# Shaping a minibinder for a Corallococcus DUF2690 protein

The target, a DUF2690 domain-containing protein from Corallococcus, possibly one domain of it: MTRQWLAVLGFIALTTVACGPASEEPPQEAPVLAEQEAAVCPTCYNCNNQDPSYNSCSTNAYTVFAATPIKRGTESWGYVELRYNTACGMNWSRVHSYVSGQYSMRAWVEQGSTKYGEATYWGPTLDAWSRMQFGCGINTRACACITRTEVDTACACTPWG

The starting binder, 83 residues long: QSAFAEFQKEFQELQKKIEKEKKDKGDKPLEIKETMTIKTDEKDGKSQTLYNFKLLNLSDKQLKELLKLMFKGQKKMEEEQKQ

Modelled complex:
Amino acid sequence: MTRQWLAVLGFIALTTVACGPASEEPPQEAPVLAEQEAAVCPTCYNCNNQDPSYNSCSTNAYTVFAATPIKRGTESWGYVELRYNTACGMNWSRVHSYVSGQYSMRAWVEQGSTKYGEATYWGPTLDAWSRMQFGCGINTRACACITRTEVDTACACTPWG
Amino acid sequence: QSAFAEFQKEFQELQKKIEKEKKDKGDKPLEIKETMTIKTDEKDGKSQTLYNFKLLNLSDKQLKELLKLMFKGQKKMEEEQKQ
Repeated sequence: MTRQWLAVLGFIALTTVACGPASEEPPQEAPVLAEQEAAVCPTCYNCNNQDPSYNSCSTNAYTVFAATPIKRGTESWGYVELRYNTACGMNWSRVHSYVSGQYSMRAWVEQGSTKYGEATYWGPTLDAWSRMQFGCGINTRACACITRTEVDTACACTPWG
Repeated sequence: QSAFAEFQKEFQELQKKIEKEKKDKGDKPLEIKETMTIKTDEKDGKSQTLYNFKLLNLSDKQLKELLKLMFKGQKKMEEEQKQ
């Protein structure tokens, strides 16, 4: 049970990933993926403007870009993320706050110049999210604001994706 | 009489105002989801009830009015507790 044992098994076991390329099955997937799957978006019935839990879209969702800081000057108050679920084709904005106490958050997504799914939160919650908007094949970004006083607000948007 | 009761009355009045404005313009109705969180201070065991609101379909003007009321009410309730 030496460190040499763990190092050998770790490296060799990971290099049997060379046997793992058989799971890629390139000849079967490459032609099909290149031509057919790139054009296909899923259908999510009645999912626009619904909470991300609707139709289980929040399950197995992922964050498209690194989190975007929400800053006031040099101070980071939280961050915003563009979320996406491949099975649903749906986007939403997710916000995490570092602010304590009672304050407000707004979360929404944008496509072109239009805002979608905007939700406003008040309270001590540290997490907020917008309602969903279909985003497969559509340039979308997530935006949010954190408001600590009546006039003291910081906002940010993610890149477009 | 209490700061919380004053807040509730003002909130209900503002909610009715916003709902009327939306009905008159044919806008989407205001949706409010309220949750309650009990926070217990581990140091002295005191409990505080905190309210969270999720609000949908607010215009920017309506949001500003609501936030003004929320910050005002919070300040009054905090001042009352320190007495």

The binder's second strand pairs with the target's strand at Thr120 and Trp122. Its second helix lies across target Ser104, Arg106 and Trp122 and reaches the stretch from Thr147 to Glu150.

All structures and binding effects here are computed, so experiments might tell a different story. Mutations are always in the binder. Each design is built from and compared with the reference, the best design so far, which at first is the starting binder.

## Design 1

With Leu58Val + Phe71Leu, does the binder hold the target any differently?

Yes, its predicted hold is far weaker, and no reliable pose emerges. Loop residue Leu58 only grazes target Thr120, whereas Phe71, on the second helix, rests against target Trp122 and Thr147 through Glu150. Losing that broad ring is the likelier cause, though the two mutations are not separated.

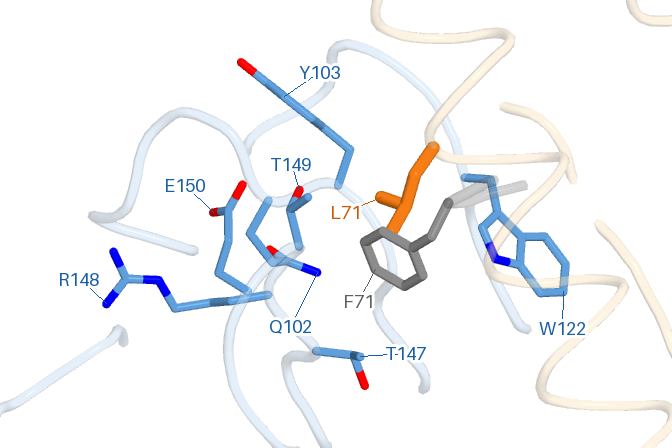
Phe71Leu near target Trp122 and Thr147 to Glu150, with the old side chain gray, the new one orange and target residues blue. These views use one predicted model apiece and draw its polar contacts as dashes; the text goes by what most predictions agree on, which may be fewer bonds.

## Design 2

After Leu56Val, is binding more or less avid?

Apparently neither; the prediction hardly moves. On the second strand, valine meets target Ala119 and Arg131 just as leucine does, although neighboring binder Leu55 loses its side-chain contact with target Thr120. The smaller residue seems sufficient, but the reference stays.

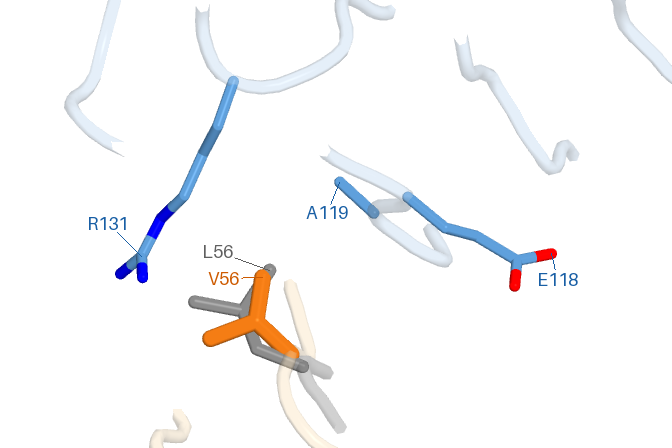
Leu56Val with target Glu118, Ala119 and Arg131.

## Design 3

Is it true that Gln74Arg would impair recognition?

No, predicted recognition improves. Like glutamine, this second-helix arginine lies against target Gln102 and Trp122, but in a shifted pose it also hydrogen-bonds to the backbone of target Gln102 and Arg148. Its long reach and several donor groups probably suit those backbone oxygens. This design becomes the reference.

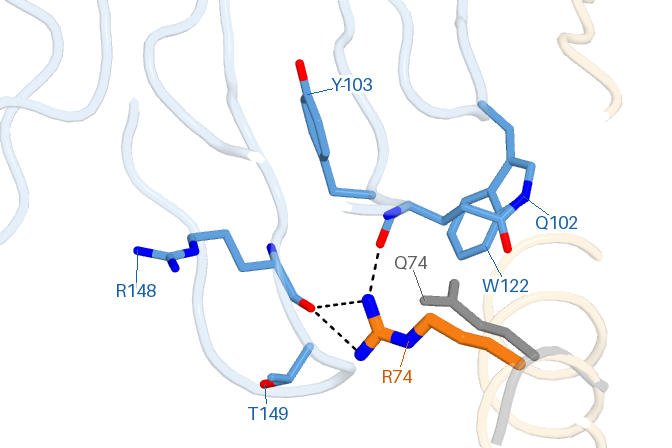
Gln74Arg with target Gln102, Trp122 and Arg148, the old binder overlaid on the new pose.

## Design 4

Does swapping in Lys28Thr + Asn52Val + Lys54Trp + Arg74Trp change the binder's grip?

Yes, the modelled grip is much poorer, with no trustworthy pose. In the reference, loop residue Lys28 only brushes target Asn49, but second-strand Asn52 hydrogen-bonds to the backbone of target Thr125. On the same strand, Lys54 forms a salt bridge with target Asp51 and a hydrogen bond with target Tyr121. Stripping these polar groups, along with Arg74's, may remove too many anchors.

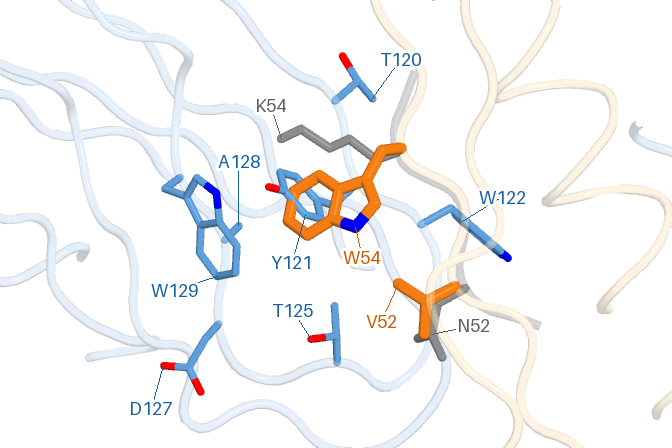
Lys54Trp + Asn52Val near target Tyr121 and Thr125, overlaid on the reference pose.

## Design 5

Does Leu56Val + Leu63Phe make binding more avid or less?

More avid, the prediction suggests. Val56 keeps target Arg131 but loses Ala119, while second-helix Phe63 retains leucine's contacts with target Arg106 and Thr120. Binder Leu58 now rests on target Thr120, and binder Asp60 regains a salt bridge with target Arg106. Since Leu56Val made little difference earlier, the larger ring may be helping, though it is never tested alone. Both mutations enter the reference.

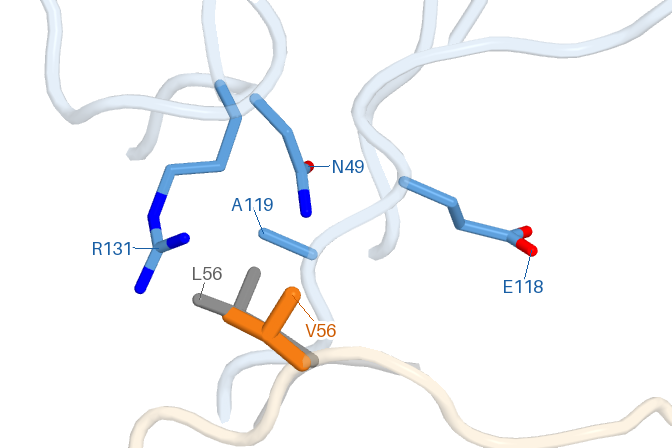
Leu56Val with target Ala119 and Arg131, the old binder overlaid on the new pose.

## Design 6

Would Arg74Ala impair recognition of the target?

Yes, predicted recognition falls sharply. Alanine still touches target Gln102, but loses Trp122 and both backbone hydrogen bonds. The pose moves, and binder Tyr51 loses its backbone hydrogen bond to target Gln102. Binder Leu67 gains contact with target Trp122, evidently too little to compensate.

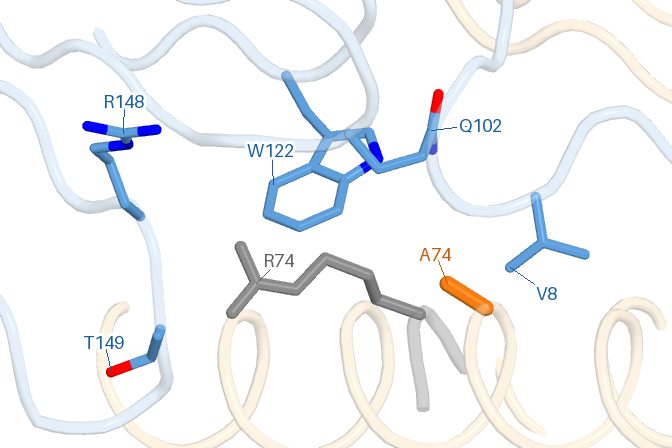
Arg74Ala with target Gln102, Trp122 and Arg148.

## Design 7

With Leu67Met in place, does the binder hold on differently?

Not really; the computed hold is about the same. This second-helix position trades leucine's contact with target Thr147 for methionine's with target Ser104 and Trp122. It looks like an even exchange, and the reference keeps leucine.

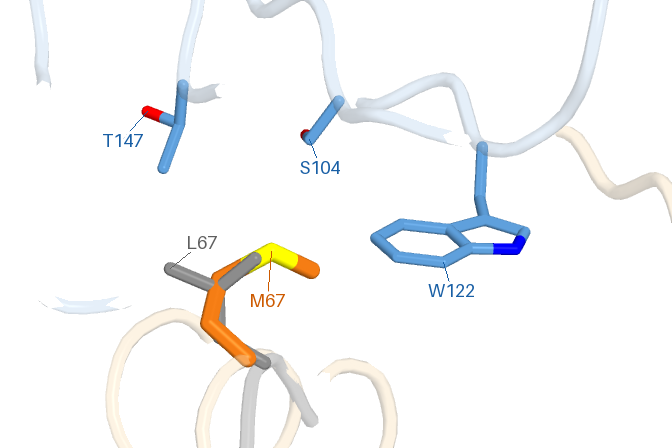
Leu67Met with target Ser104, Trp122 and Thr147.

## Design 8

After Phe53Leu + Leu58Ile + Leu67Met + Arg74Val, does avidity rise or fall?

It is predicted to fall steeply, and the binder finds no convincing pose. In the reference, second-strand Phe53 lies on target Trp122 and Leu58 on target Thr120. Either contact could suffer, while Leu67Met alone is tolerated. Valine cannot supply Arg74's hydrogen bonds, making it a plausible but unproven cause.

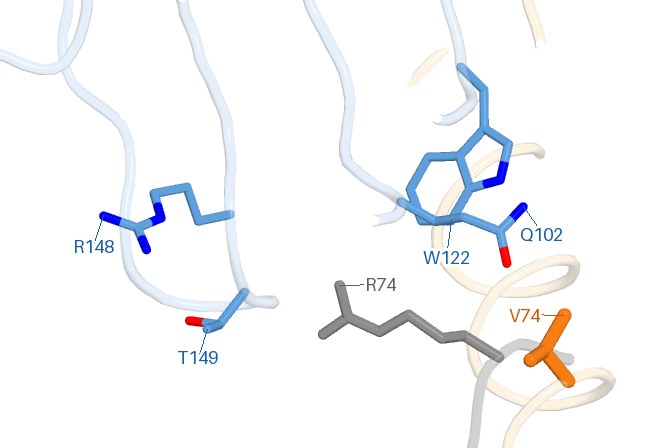
Arg74Val with target Gln102, Trp122 and Arg148, overlaid on the reference pose.

## Design 9

Is it fair to say that Gln8Tyr + Lys54Leu + Leu67Tyr + Phe71Arg would impair recognition?

Yes, severely in the prediction, which yields no dependable pose. First-helix Gln8 has no lasting target contact to lose. Leu54 removes a positive charge near target Arg131, but also the bonds to target Asp51 and Tyr121. Tyr67 adds bulk, and Arg71 puts a charge where a ring packed. Their separate effects are unknown.

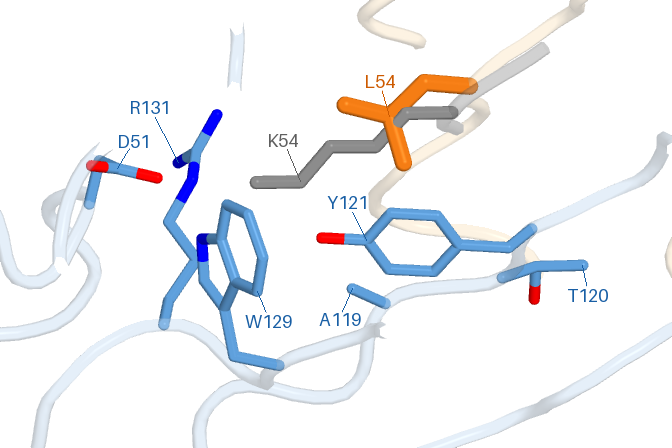
Lys54Leu with target Asp51, Tyr121 and Arg131, overlaid on the reference pose.

## Design 10

Does the binder's hold change with Glu31Trp + Lys54Leu + Leu55Trp + Asp60Glu?

Yes, it is expected to be far weaker, and no pose is credible. Two salt bridges become impossible: first-strand Glu31 to target Arg131, and Lys54 to target Asp51. Glu60 lengthens the partner of target Arg106, and Trp55 may crowd the strand pairing at target Thr120. No single mutation can be blamed.

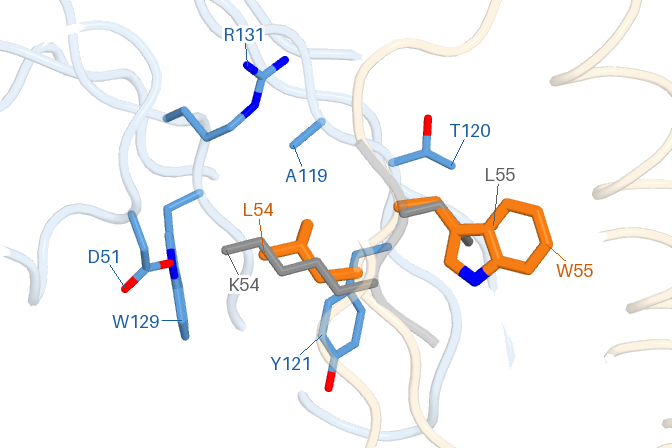
Lys54Leu + Leu55Trp with target Asp51, Thr120 and Tyr121.

## Design 11

Is binding more or less avid after Thr35Ser + Gln48Met + Leu66Met + Arg74Asn?

Less avid, according to the prediction. Strand positions 35 and 48 make no lasting target contact before or after, and helix position 66 loses only a faint touch on target Thr120. In a shifted pose, Asn74 touches target Gln102 without arginine's hydrogen bonds or Trp122 contact. Asparagine is polar, but probably too short.

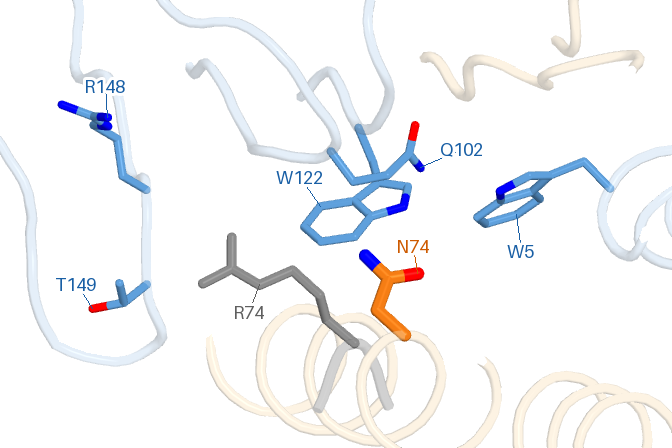
Arg74Asn with target Gln102, Trp122 and Arg148.

## Design 12

Would recognition suffer with Ile38Thr + Phe53Ile + Leu55Ile + Leu67Met?

No, it is predicted to improve. First-strand position 38 stays off the interface. Ile53 gives up the ring's packing on target Trp122, yet Ile53 and Ile55 preserve the backbone pairing with target Trp122 and Thr120. Isoleucine favors strands, which may steady this edge. Met67 again moves from target Thr147 to Ser104 and Trp122.

Elsewhere, binder Val56 reaches target Ala119, binder Phe63 reaches target Ser104, and binder Leu58 gains a backbone hydrogen bond to target Arg106. Binder Lys54 also no longer sits close to target Arg131's like charge. Credit belongs to the set, and all four mutations enter the reference.

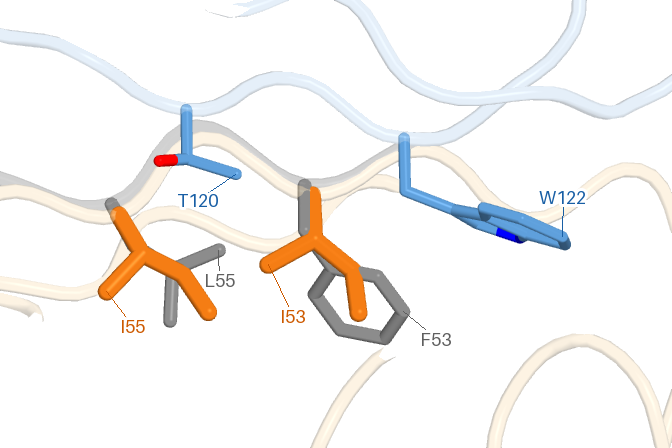
Phe53Ile + Leu55Ile with target Thr120 and Trp122.

## Design 13

If we swap in Asn52Pro + Gly73Ser, is the hold any different?

Yes, the modelled hold weakens. Second-helix position 73 has no lasting target contact either way, while position 52 slides from target Pro124 to Thr125. As the pose shifts, binder Tyr51 loses its bond to target Gln102, and binder Lys54 nears target Arg131 again. Proline's rigid backbone may distort the strand, though it is not tested alone.

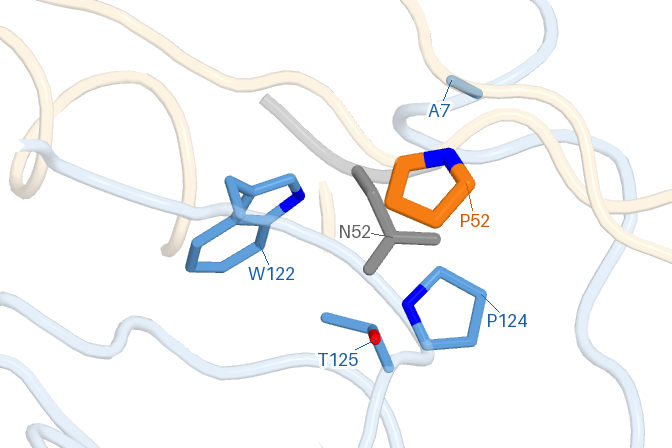
Asn52Pro with target Pro124 and Thr125, the old binder overlaid on the new pose.

## Design 14

After Lys54Glu + Ile55Thr + Leu58Asn + Asp60Phe, does the binder bind more or less avidly?

Far less avidly, it is predicted, with no settled pose. Glu54 would place a negative charge by target Asp51, and Phe60 cannot form a salt bridge with target Arg106. Thr55 and Asn58 make the surroundings of target Thr120 more polar. Any of these could contribute.

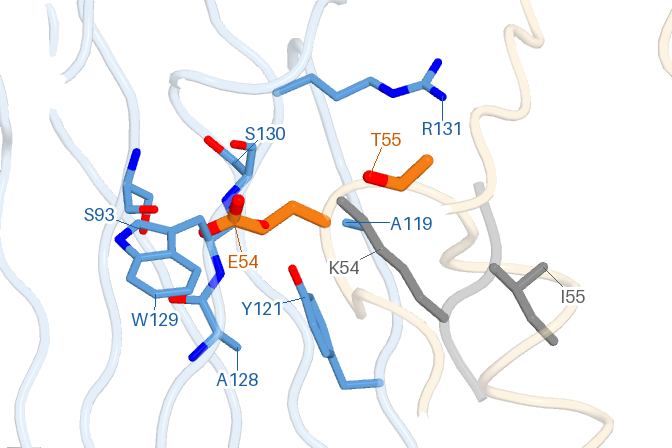
Lys54Glu + Ile55Thr near target Ala119, Tyr121 and Arg131, overlaid on the reference pose.

## Design 15

Would Arg74Ala impair recognition in the present reference?

Yes, the predicted loss is large. Alanine keeps only its contact with target Gln102. Binder Tyr51 and Leu58 lose their backbone hydrogen bonds, and binder Phe63 leaves target Ser104, although binder Phe71 picks up target Tyr103. Arginine appears to support contacts well beyond its own.

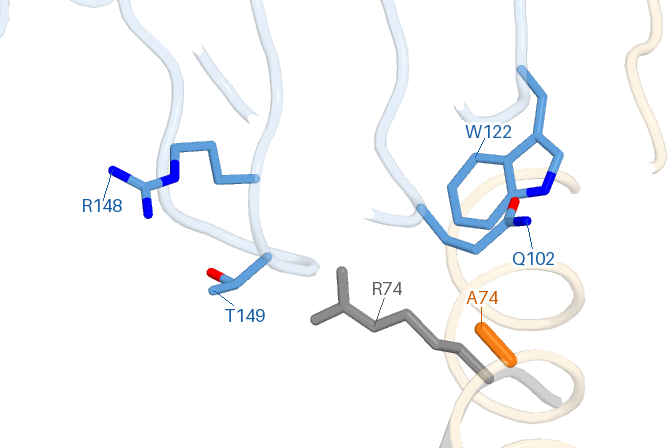
Arg74Ala with target Gln102, Trp122 and Arg148.

## Design 16

Does Lys16Glu + Arg74Ala alter the binder's grip?

Yes, the computed grip is much weaker. First-helix position 16 stays off the interface, and in a shifted pose Ala74 merely skims target Leu9 and Trp122. Binder Tyr51 loses its bond to target Gln102, while binder Asp60 gains a salt bridge with target Lys115. Design 15 suggests that losing arginine is explanation enough.

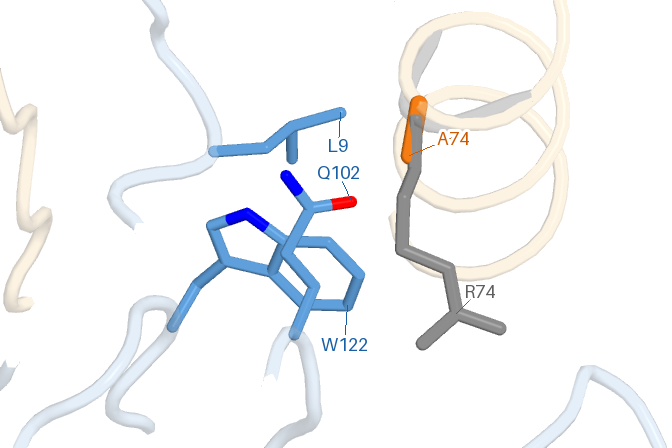
Arg74Ala with target Leu9, Gln102 and Trp122, the old binder overlaid on the new pose.

## Design 17

Is binding more or less avid with Ile55Pro?

Much less avid in the prediction, with no reliable pose. Ile55 pairs backbone to backbone with target Thr120. Proline lacks a backbone NH and fits poorly in strands, so it probably breaks that pairing.

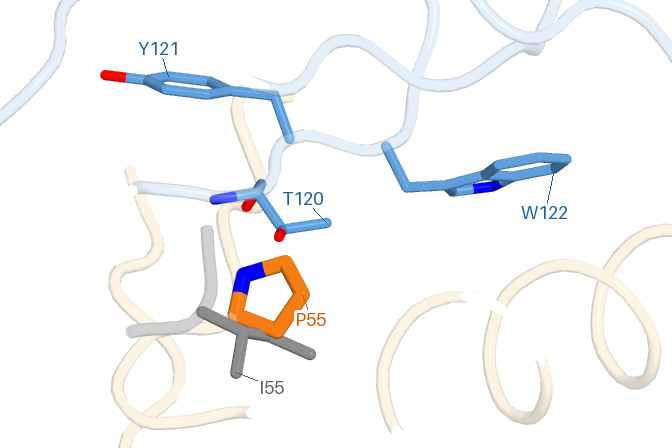
Ile55Pro with target Thr120, Tyr121 and Trp122, overlaid on the reference pose.

## What the target wants from a binder

The best overall is design 12: QSAFAEFQKEFQELQKKIEKEKKDKGDKPLEIKETMTTKTDEKDGKSQTLYNIKIVNLSDKQFKELMKLMFKGRKKMEEEQKQ

It carries Ile38Thr + Phe53Ile + Leu55Ile + Leu56Val + Leu63Phe + Leu67Met + Gln74Arg. Its predicted binding is far better than the starting binder's, and its interface is modelled with confidence.

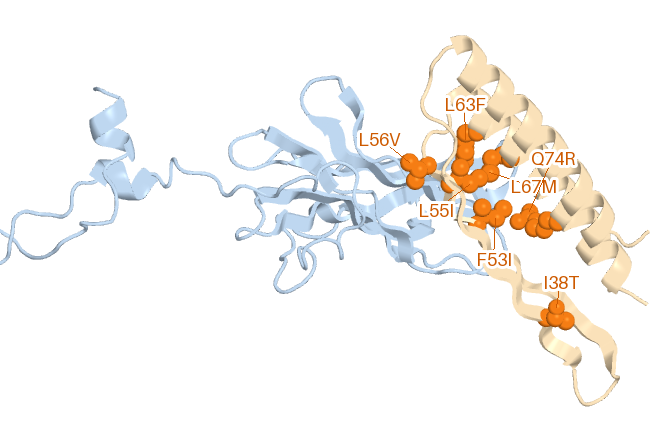
The final complex, with the target pale blue, the binder pale orange and side chains that differ from the start as orange spheres.

The predictions favor an unbroken binder strand paired with target Thr120 and Trp122, with isoleucine serving well at 53 and 55 and valine sufficient at 56. They most clearly favor arginine at binder position 74, long enough to hydrogen-bond to the backbone of target Gln102 and Arg148.

The favored design also covers the target's strands with hydrophobic Leu58, Phe63, Met67, Met70 and Phe71. Around them, binder Glu31, Lys54 and Asp60 pair with target Arg131, Asp51 and Arg106, respectively. The evidence for these positions is less direct, since most change only in combination and Met70 is never varied.

The predictions argue against short side chains at 74 and proline in the pairing strand, especially at 55. More tentatively, they argue against giving up the ring at 71 or the complementary charges.